Interviewer: The target is the nucleoid-associated protein IBJ09_04145, and the starting design is a minibinder of 94 residues.

Target sequence: MLGNMMEKLQEMQQKMKESKERLDRLRIEAEAGNNAVKVVVNGNRDLKSIEIEPSMCLPERREELEDFIVIALNRALKQAEASWETEMRGNAGGLLSNMGV

Starting binder: SPDEEKAQAAFDLGARAFELFLELLDARSRPEIDLARVRELFAEVRRDLREIERRADEIRSGDPELGAIAQGFADVVRTQLESVEALFADELAQ

Co-folded model of the target and the binder:
């Protein structure tokens, strides 16, 4: 009983750690404005980079650039959310299997 | 032993909490999210988590190692609860 429960707990903790690491390694790219802005996030919704087309770096284009950043980032975060939900669903299913069987 | 029975009950509550997490993820995948149901499911998970922690405390005085294992299940549930709550942050911010 005790050894089995400890083993189940350790397995659950390891699966959650591995899932987080898989999400950390994902590269999720999105863009807006015909590649005027490109962003990269990972599966844990961490922002990794923003690339801005130099022609957007003019004072008169500031509001347009801000709009494209918001669009690109929201796109990237939405894709990251889908990956995160997939991992969480697999975690719950795997953890229930270990707990029940 | 009585402490082993309490630990098994805590484990069973943990399993139920994970079933509720799957139901929460299913609710999120629907075209329109039933916030009343979502709030109800979160309330159930929180109740179960509190019970797991209470049982872990009861066990700890008589069997510290077994109590720590029971608390470990509570910690796993809590970590997952925080992650699932984050998915609903915008919807629940109302």
């Amino acid at each position: 009983m005790l050894g089995n429960m400890m083993e189940k707990l350790q397995e659950m903790q390891q699966k959650m750690k591995e899932s987080k690491e898989r999400l950390d390694r994902l590269r999720i790219e999105a863009e807006a404005g015909n590649n005027a802005v490109k962003v990269v996030v990972n599966g844990n919704r961490d922002l990794k980079s923003i690339e801005i087309e130099p022609s957007m770096c003019l004072p008169e284009r500031r509001e347009e650039l801000e709009d494209f950043i918001v669009i690109a980032l929201n796109r990237a975060l939405k894709q990251a959310e889908a990956s995160w939900e997939t991992e969480m669903r697999g975690n719950a299913g795997g953890l229930l299997s270990n707990m029940g069987v | 032993s009585p402490d082993e029975e309490k630990a098994q009950a805590a484990f069973d509550l943990g399993a139920r909490a994970f079933e509720l997490f799957l139901e929460l993820l299913d609710a999120r995948s629907r075209p329109e999210i039933d916030l009343a149901r979502v709030r109800e499911l979160f309330a159930e998970v929180r109740r179960d988590l509190r019970e797991i922690e209470r049982r872990a405390d009861e066990i700890r005085s008589g069997d510290p190692e077994l109590g720590a294992i029971a608390q470990g299940f509570a910690d796993v549930v809590r970590t997952q609860l925080e992650s699932v709550e984050a998915l609903f942050a915008d919807e629940l911010a109302q």

Where do they meet?

Designer: Binder helices 1 and 3 lie against a mostly helical surface, rich in methionine and leucine, with a tryptophan and several charged residues. All structures and outcomes here are computed, so experiments might disagree. Each round is compared with the baseline, the best design so far.

Interviewer: The first round pairs V76F with L87F on helix 3. How does it fare?

Designer: It comes out behind in the prediction. F76 adds target Q13 and L95 to valine's contacts with M12 and M16, while F87 trades target M88 for E81. The binder's R28 loses its salt bridge to target E85. The rings may crowd their neighbours, but neither can be blamed alone.

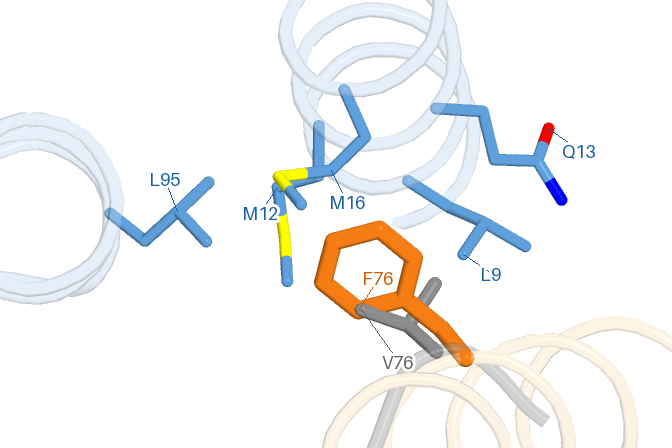
V76F, with the old side chain gray, the new one orange, and target M12, Q13, M16 and L95 blue. Only one of the repeated predictions is pictured each time, with dashes for its possible hydrogen bonds; the description keeps to bonds found in a majority of the models.

Interviewer: What about A7Y and F18Y on helix 1?

Designer: Predicted affinity is much lower. Y7 reaches beyond target M5 to L2, M6 and L9, and Y18 leaves target L96 while gaining M12, M16 and N91. The binder shifts, perhaps to accommodate the bulk, and its L25 loses a backbone hydrogen bond to target R89.

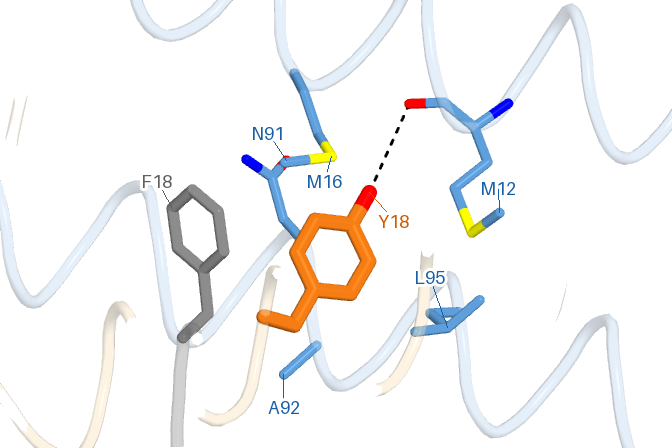
F18Y near target M12, M16, N91, A92 and L95, with the old binder overlaid on the new pose.

Interviewer: And S83F alone?

Designer: That replacement is predicted to be harmful. On helix 3, serine touches target W84 and M88, whereas phenylalanine touches only W84, and binder L87 loses target E85. A large ring seems to fit poorly here.

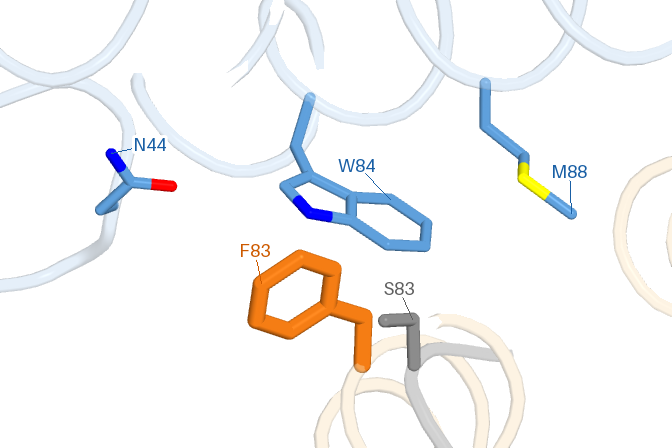
S83F beside target W84 and M88.

Interviewer: What happens with F11I and Q80S?

Designer: Predicted affinity is about the same, so the baseline stays. I11 keeps target M5 and M99 but gives up K8, suggesting the ring is dispensable. Binder position 80 only grazes the target either way.

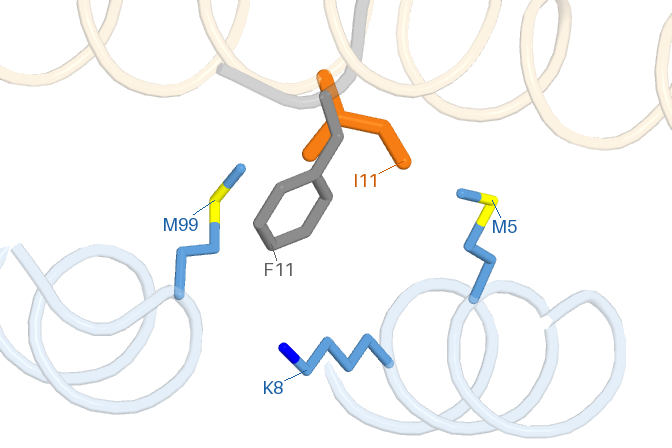
F11I with target M5, K8 and M99.

Interviewer: How about L25V with D26A?

Designer: The pair falls behind in the prediction. V25 still rests against target M88 and R89, but the backbone hydrogen bond to R89 disappears, as does the salt bridge from binder D26. A new hydrogen bond from binder S29 to that arginine apparently cannot compensate.

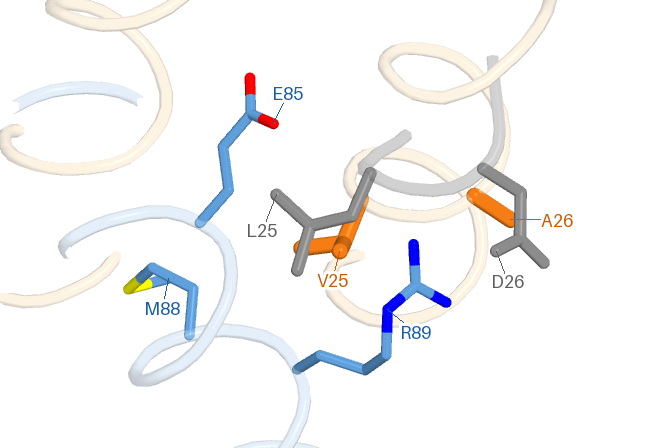
L25V and D26A near target E85, M88 and R89.

Interviewer: What does F18I do?

Designer: It is predicted to be harmless, with no gain, and is not kept. Isoleucine covers target A92, L95 and L96 just as phenylalanine does, which may explain the tie.

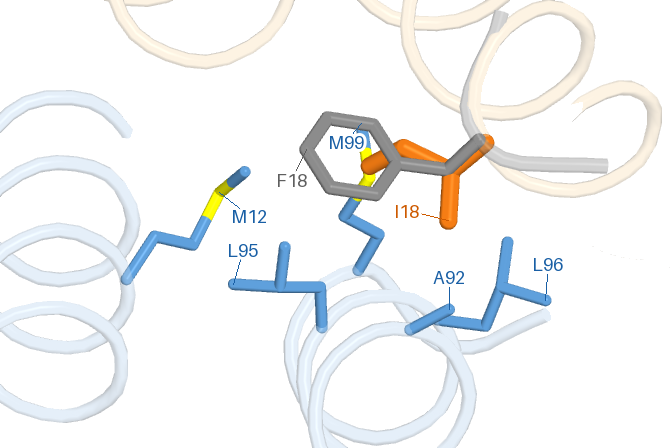
F18I among target A92, L95 and L96.

Interviewer: And E19F together with D26A?

Designer: Predicted affinity is lower. Glutamate lies against target L96, which phenylalanine hardly reaches. Both the salt bridge and the backbone hydrogen bond to target R89 vanish again. That points toward D26 mattering, though it is never replaced alone.

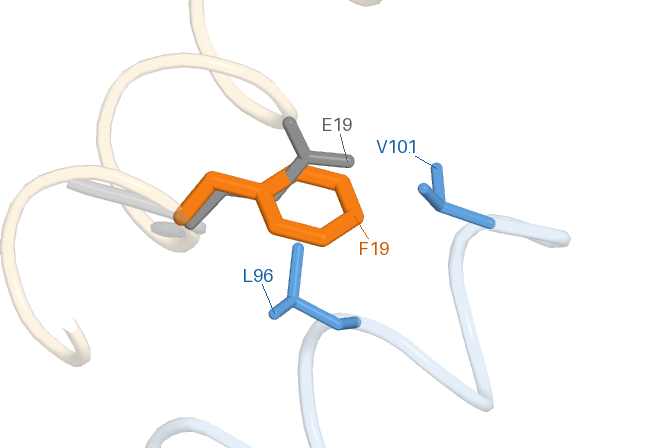
E19F beside target L96 and V101.

Interviewer: What comes of S83E with L87Y?

Designer: This pair comes out ahead in the prediction and becomes the baseline. Where serine simply touches target W84 and M88, E83 hydrogen-bonds to W84. Y87 keeps target W84 and exchanges E85 and M88 for R45 and E81. A carboxylate can accept a bond from tryptophan's ring NH, and tyrosine plausibly suits charged surroundings, but this round cannot divide the credit.

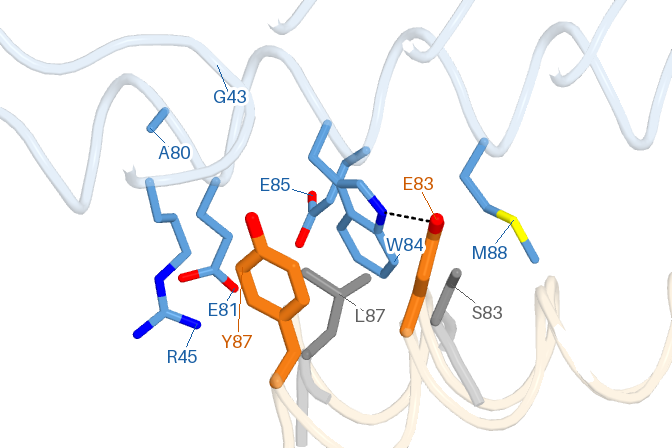
L87Y and S83E with target R45, E81, W84, E85 and M88.

Interviewer: From there, what do R28G and Q80Y do?

Designer: Together they are predicted to be harmful. Y80 extends from target M88 to M16, N91 and A92, but glycine forfeits the salt bridge to target E81, and binder E83 loses its bond to target W84. Glycine may also loosen helix 1.

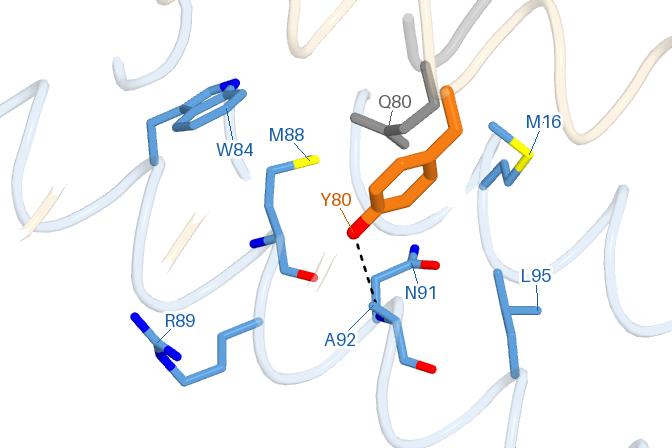
Q80Y among target M16, M88, N91 and A92.

Interviewer: How does I69R with Q80I turn out?

Designer: It lands far behind in the prediction, with no reliable placement of the binder, so new contacts cannot be read. In the baseline, I69 on helix 3 nestles against target L2, M5 and M6, where a charge is probably unwelcome.

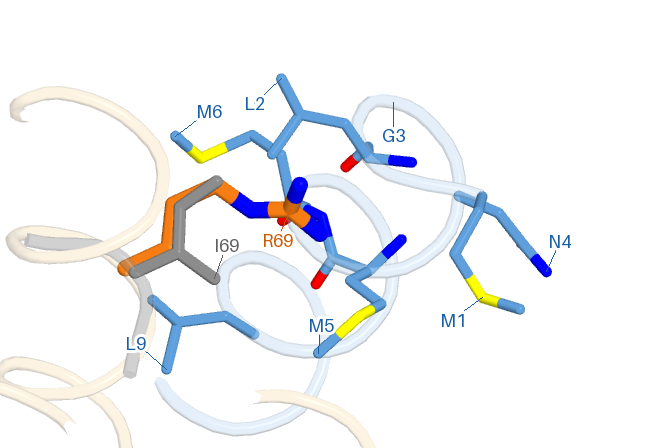
I69R near target L2, M5, M6 and L9, with the variant overlaid on the earlier pose.

Interviewer: What about F18L?

Designer: Predicted affinity is lower. Leucine keeps target L95 and swaps A92 for L96, while binder Q80 loses target M88. Isoleucine is tolerated on the earlier baseline, so shape or context may matter more than aromaticity.

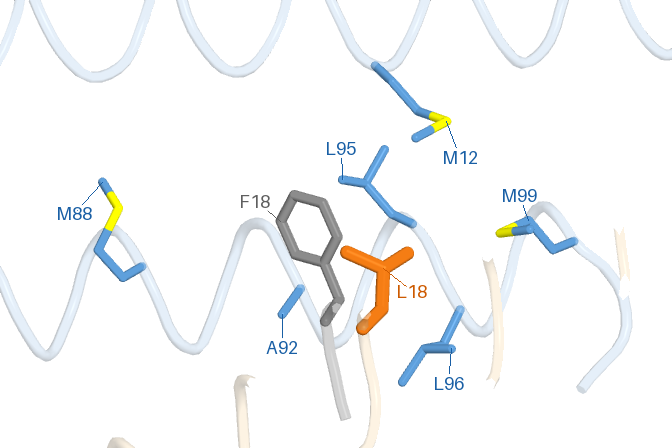
F18L with target M88, A92, L95 and L96.

Interviewer: And I69E by itself?

Designer: It is predicted to be very harmful, again leaving the binding arrangement uncertain. This time position 69 alone is responsible. With both charges faring badly, the likely explanation is that target L2, M5 and M6 need a nonpolar partner.

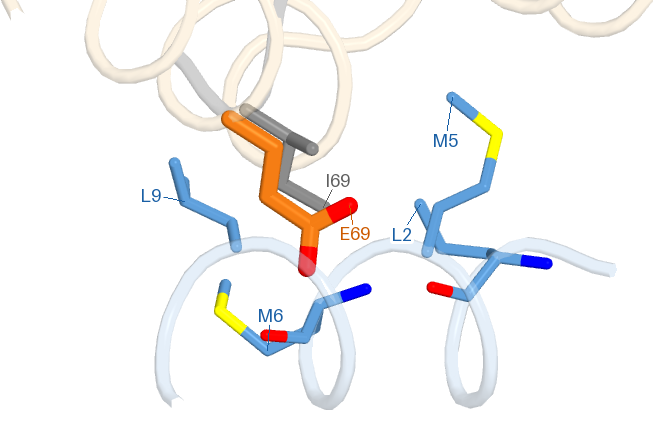
I69E near target L2, M5, M6 and L9, with the variant overlaid on the earlier pose.

Interviewer: Where do E19I and Q80L land?

Designer: Behind the baseline in the prediction. I19 retains target L96, and L80 adds target M16 to M88. Binder F21 loses target M88, but the contacts offer no clear explanation.

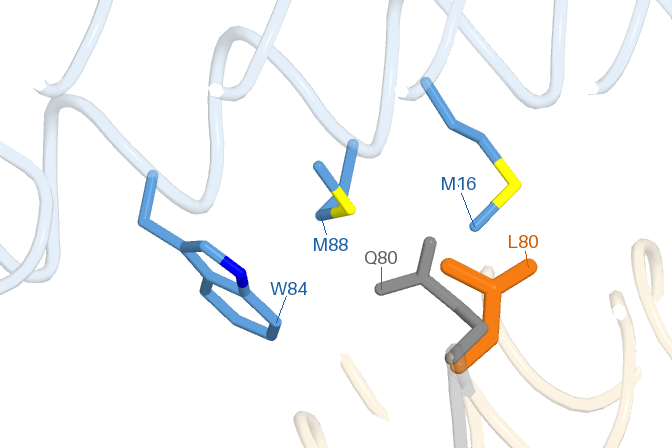
Q80L beside target M16, W84 and M88.

Interviewer: What is the effect of D12N with L25P?

Designer: Predicted affinity is far lower. N12 loses only a glancing contact with target M99, whereas P25 gives up leucine's hold on target W84, M88 and R89. Proline also tends to disrupt helices, making it the likelier cause, though it is not isolated.

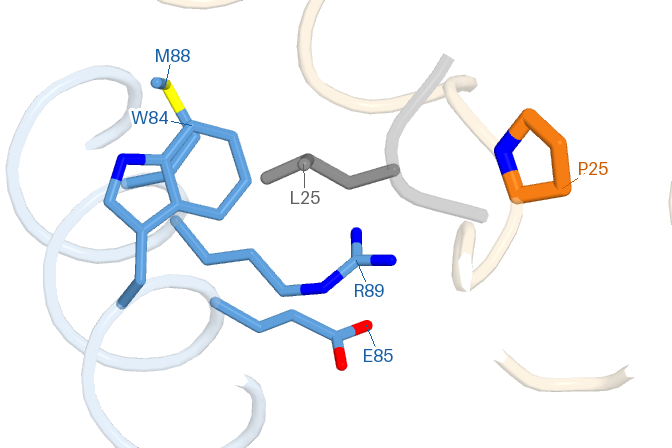
L25P with target W84, E85, M88 and R89.

Interviewer: How does F11Y compare?

Designer: It comes out about level in the prediction and is not carried forward. Tyrosine keeps target M5, K8, L95 and M99 and adds L9 and N98, while binder L66 and I69 lose target L2. Gains and losses may cancel.

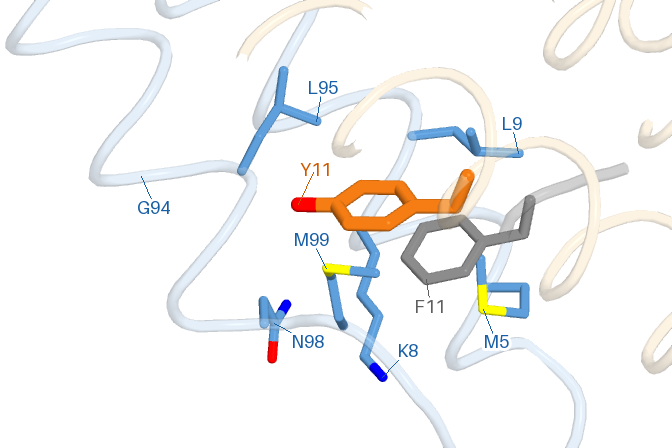
F11Y among target M5, K8, L9, L95, N98 and M99.

Interviewer: And A15L?

Designer: That replacement is predicted to be helpful and joins the baseline. On helix 1, alanine reaches only target M99, while leucine also reaches M12 and L95. Nearby, binder F11 gains target M12, and binder F18 gains target M16. Leucine probably fills spare hydrophobic space.

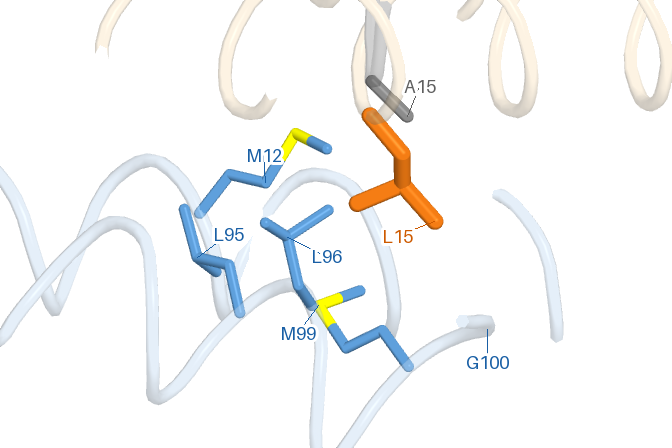
A15L with target M12, L95 and M99.

Interviewer: What does Y87V do?

Designer: Predicted affinity is essentially unchanged, and tyrosine stays. Valine keeps target E81 and W84 but loses R45, so that contact looks optional. This hints that E83 matters in the earlier paired gain, without proving it.

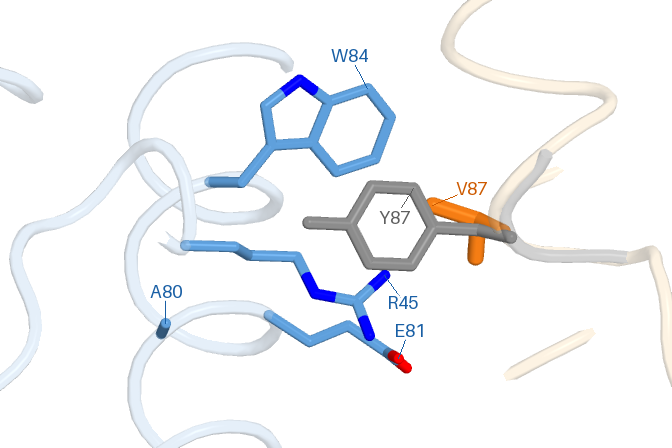
Y87V beside target R45, E81 and W84.

Interviewer: What about F21Q?

Designer: It comes out far behind in the prediction. F21, on helix 1, presses against target M88. Glutamine only brushes M88 and M16, and binder Q80 loses its M88 contact too. The ring may support both the interface and the binder's own packing.

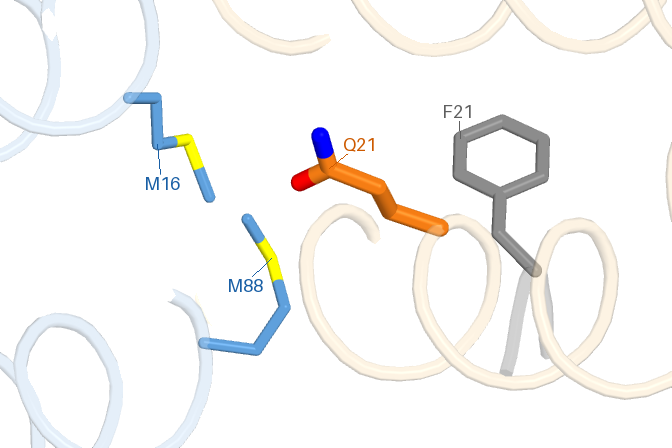
F21Q near target M16 and M88, with the old binder overlaid on the new pose.

Interviewer: Which design is best overall?

Designer: The one carrying A15L, S83E and L87Y. Its predicted affinity is higher than the starting design's, and its interface is modelled with confidence.

Final sequence: SPDEEKAQAAFDLGLRAFELFLELLDARSRPEIDLARVRELFAEVRRDLREIERRADEIRSGDPELGAIAQGFADVVRTQLEEVEAYFADELAQ

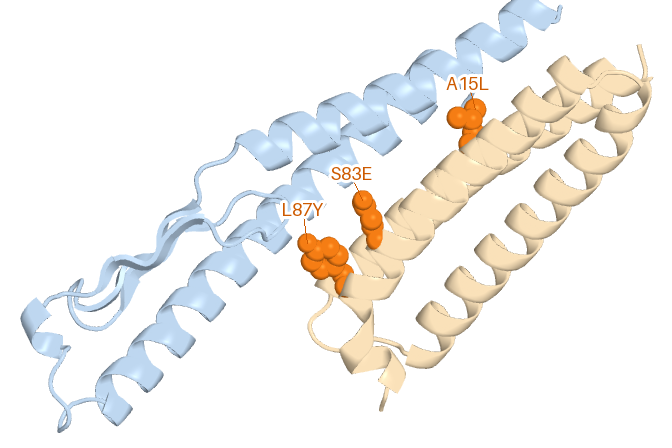
The final complex, with the target pale blue, the binder pale orange, and the side chains from A15L, S83E and L87Y as orange spheres.

Interviewer: So what does this target want from a binder?

Designer: The predictions favor nonpolar side chains along its methionine-rich surface: binder I69 against target L2, M5 and M6, binder L15 against target M12, L95 and M99, and binder F21 and L25 around target M88. Binder position 18 accepts phenylalanine or isoleucine, while 11 and 87 tolerate either a ring or a branched side chain.

They also favor particular polar partners, although that evidence comes from paired replacements: binder D26 for target R89, binder R28 for target E81, and binder E83 for target W84. In the binder, they disfavor charge at 69, glutamine at 21, leucine at 18, phenylalanine at 83 and probably proline at 25. Added bulk appears useful only where there is room, since several variants reach more of the target yet have lower predicted affinity.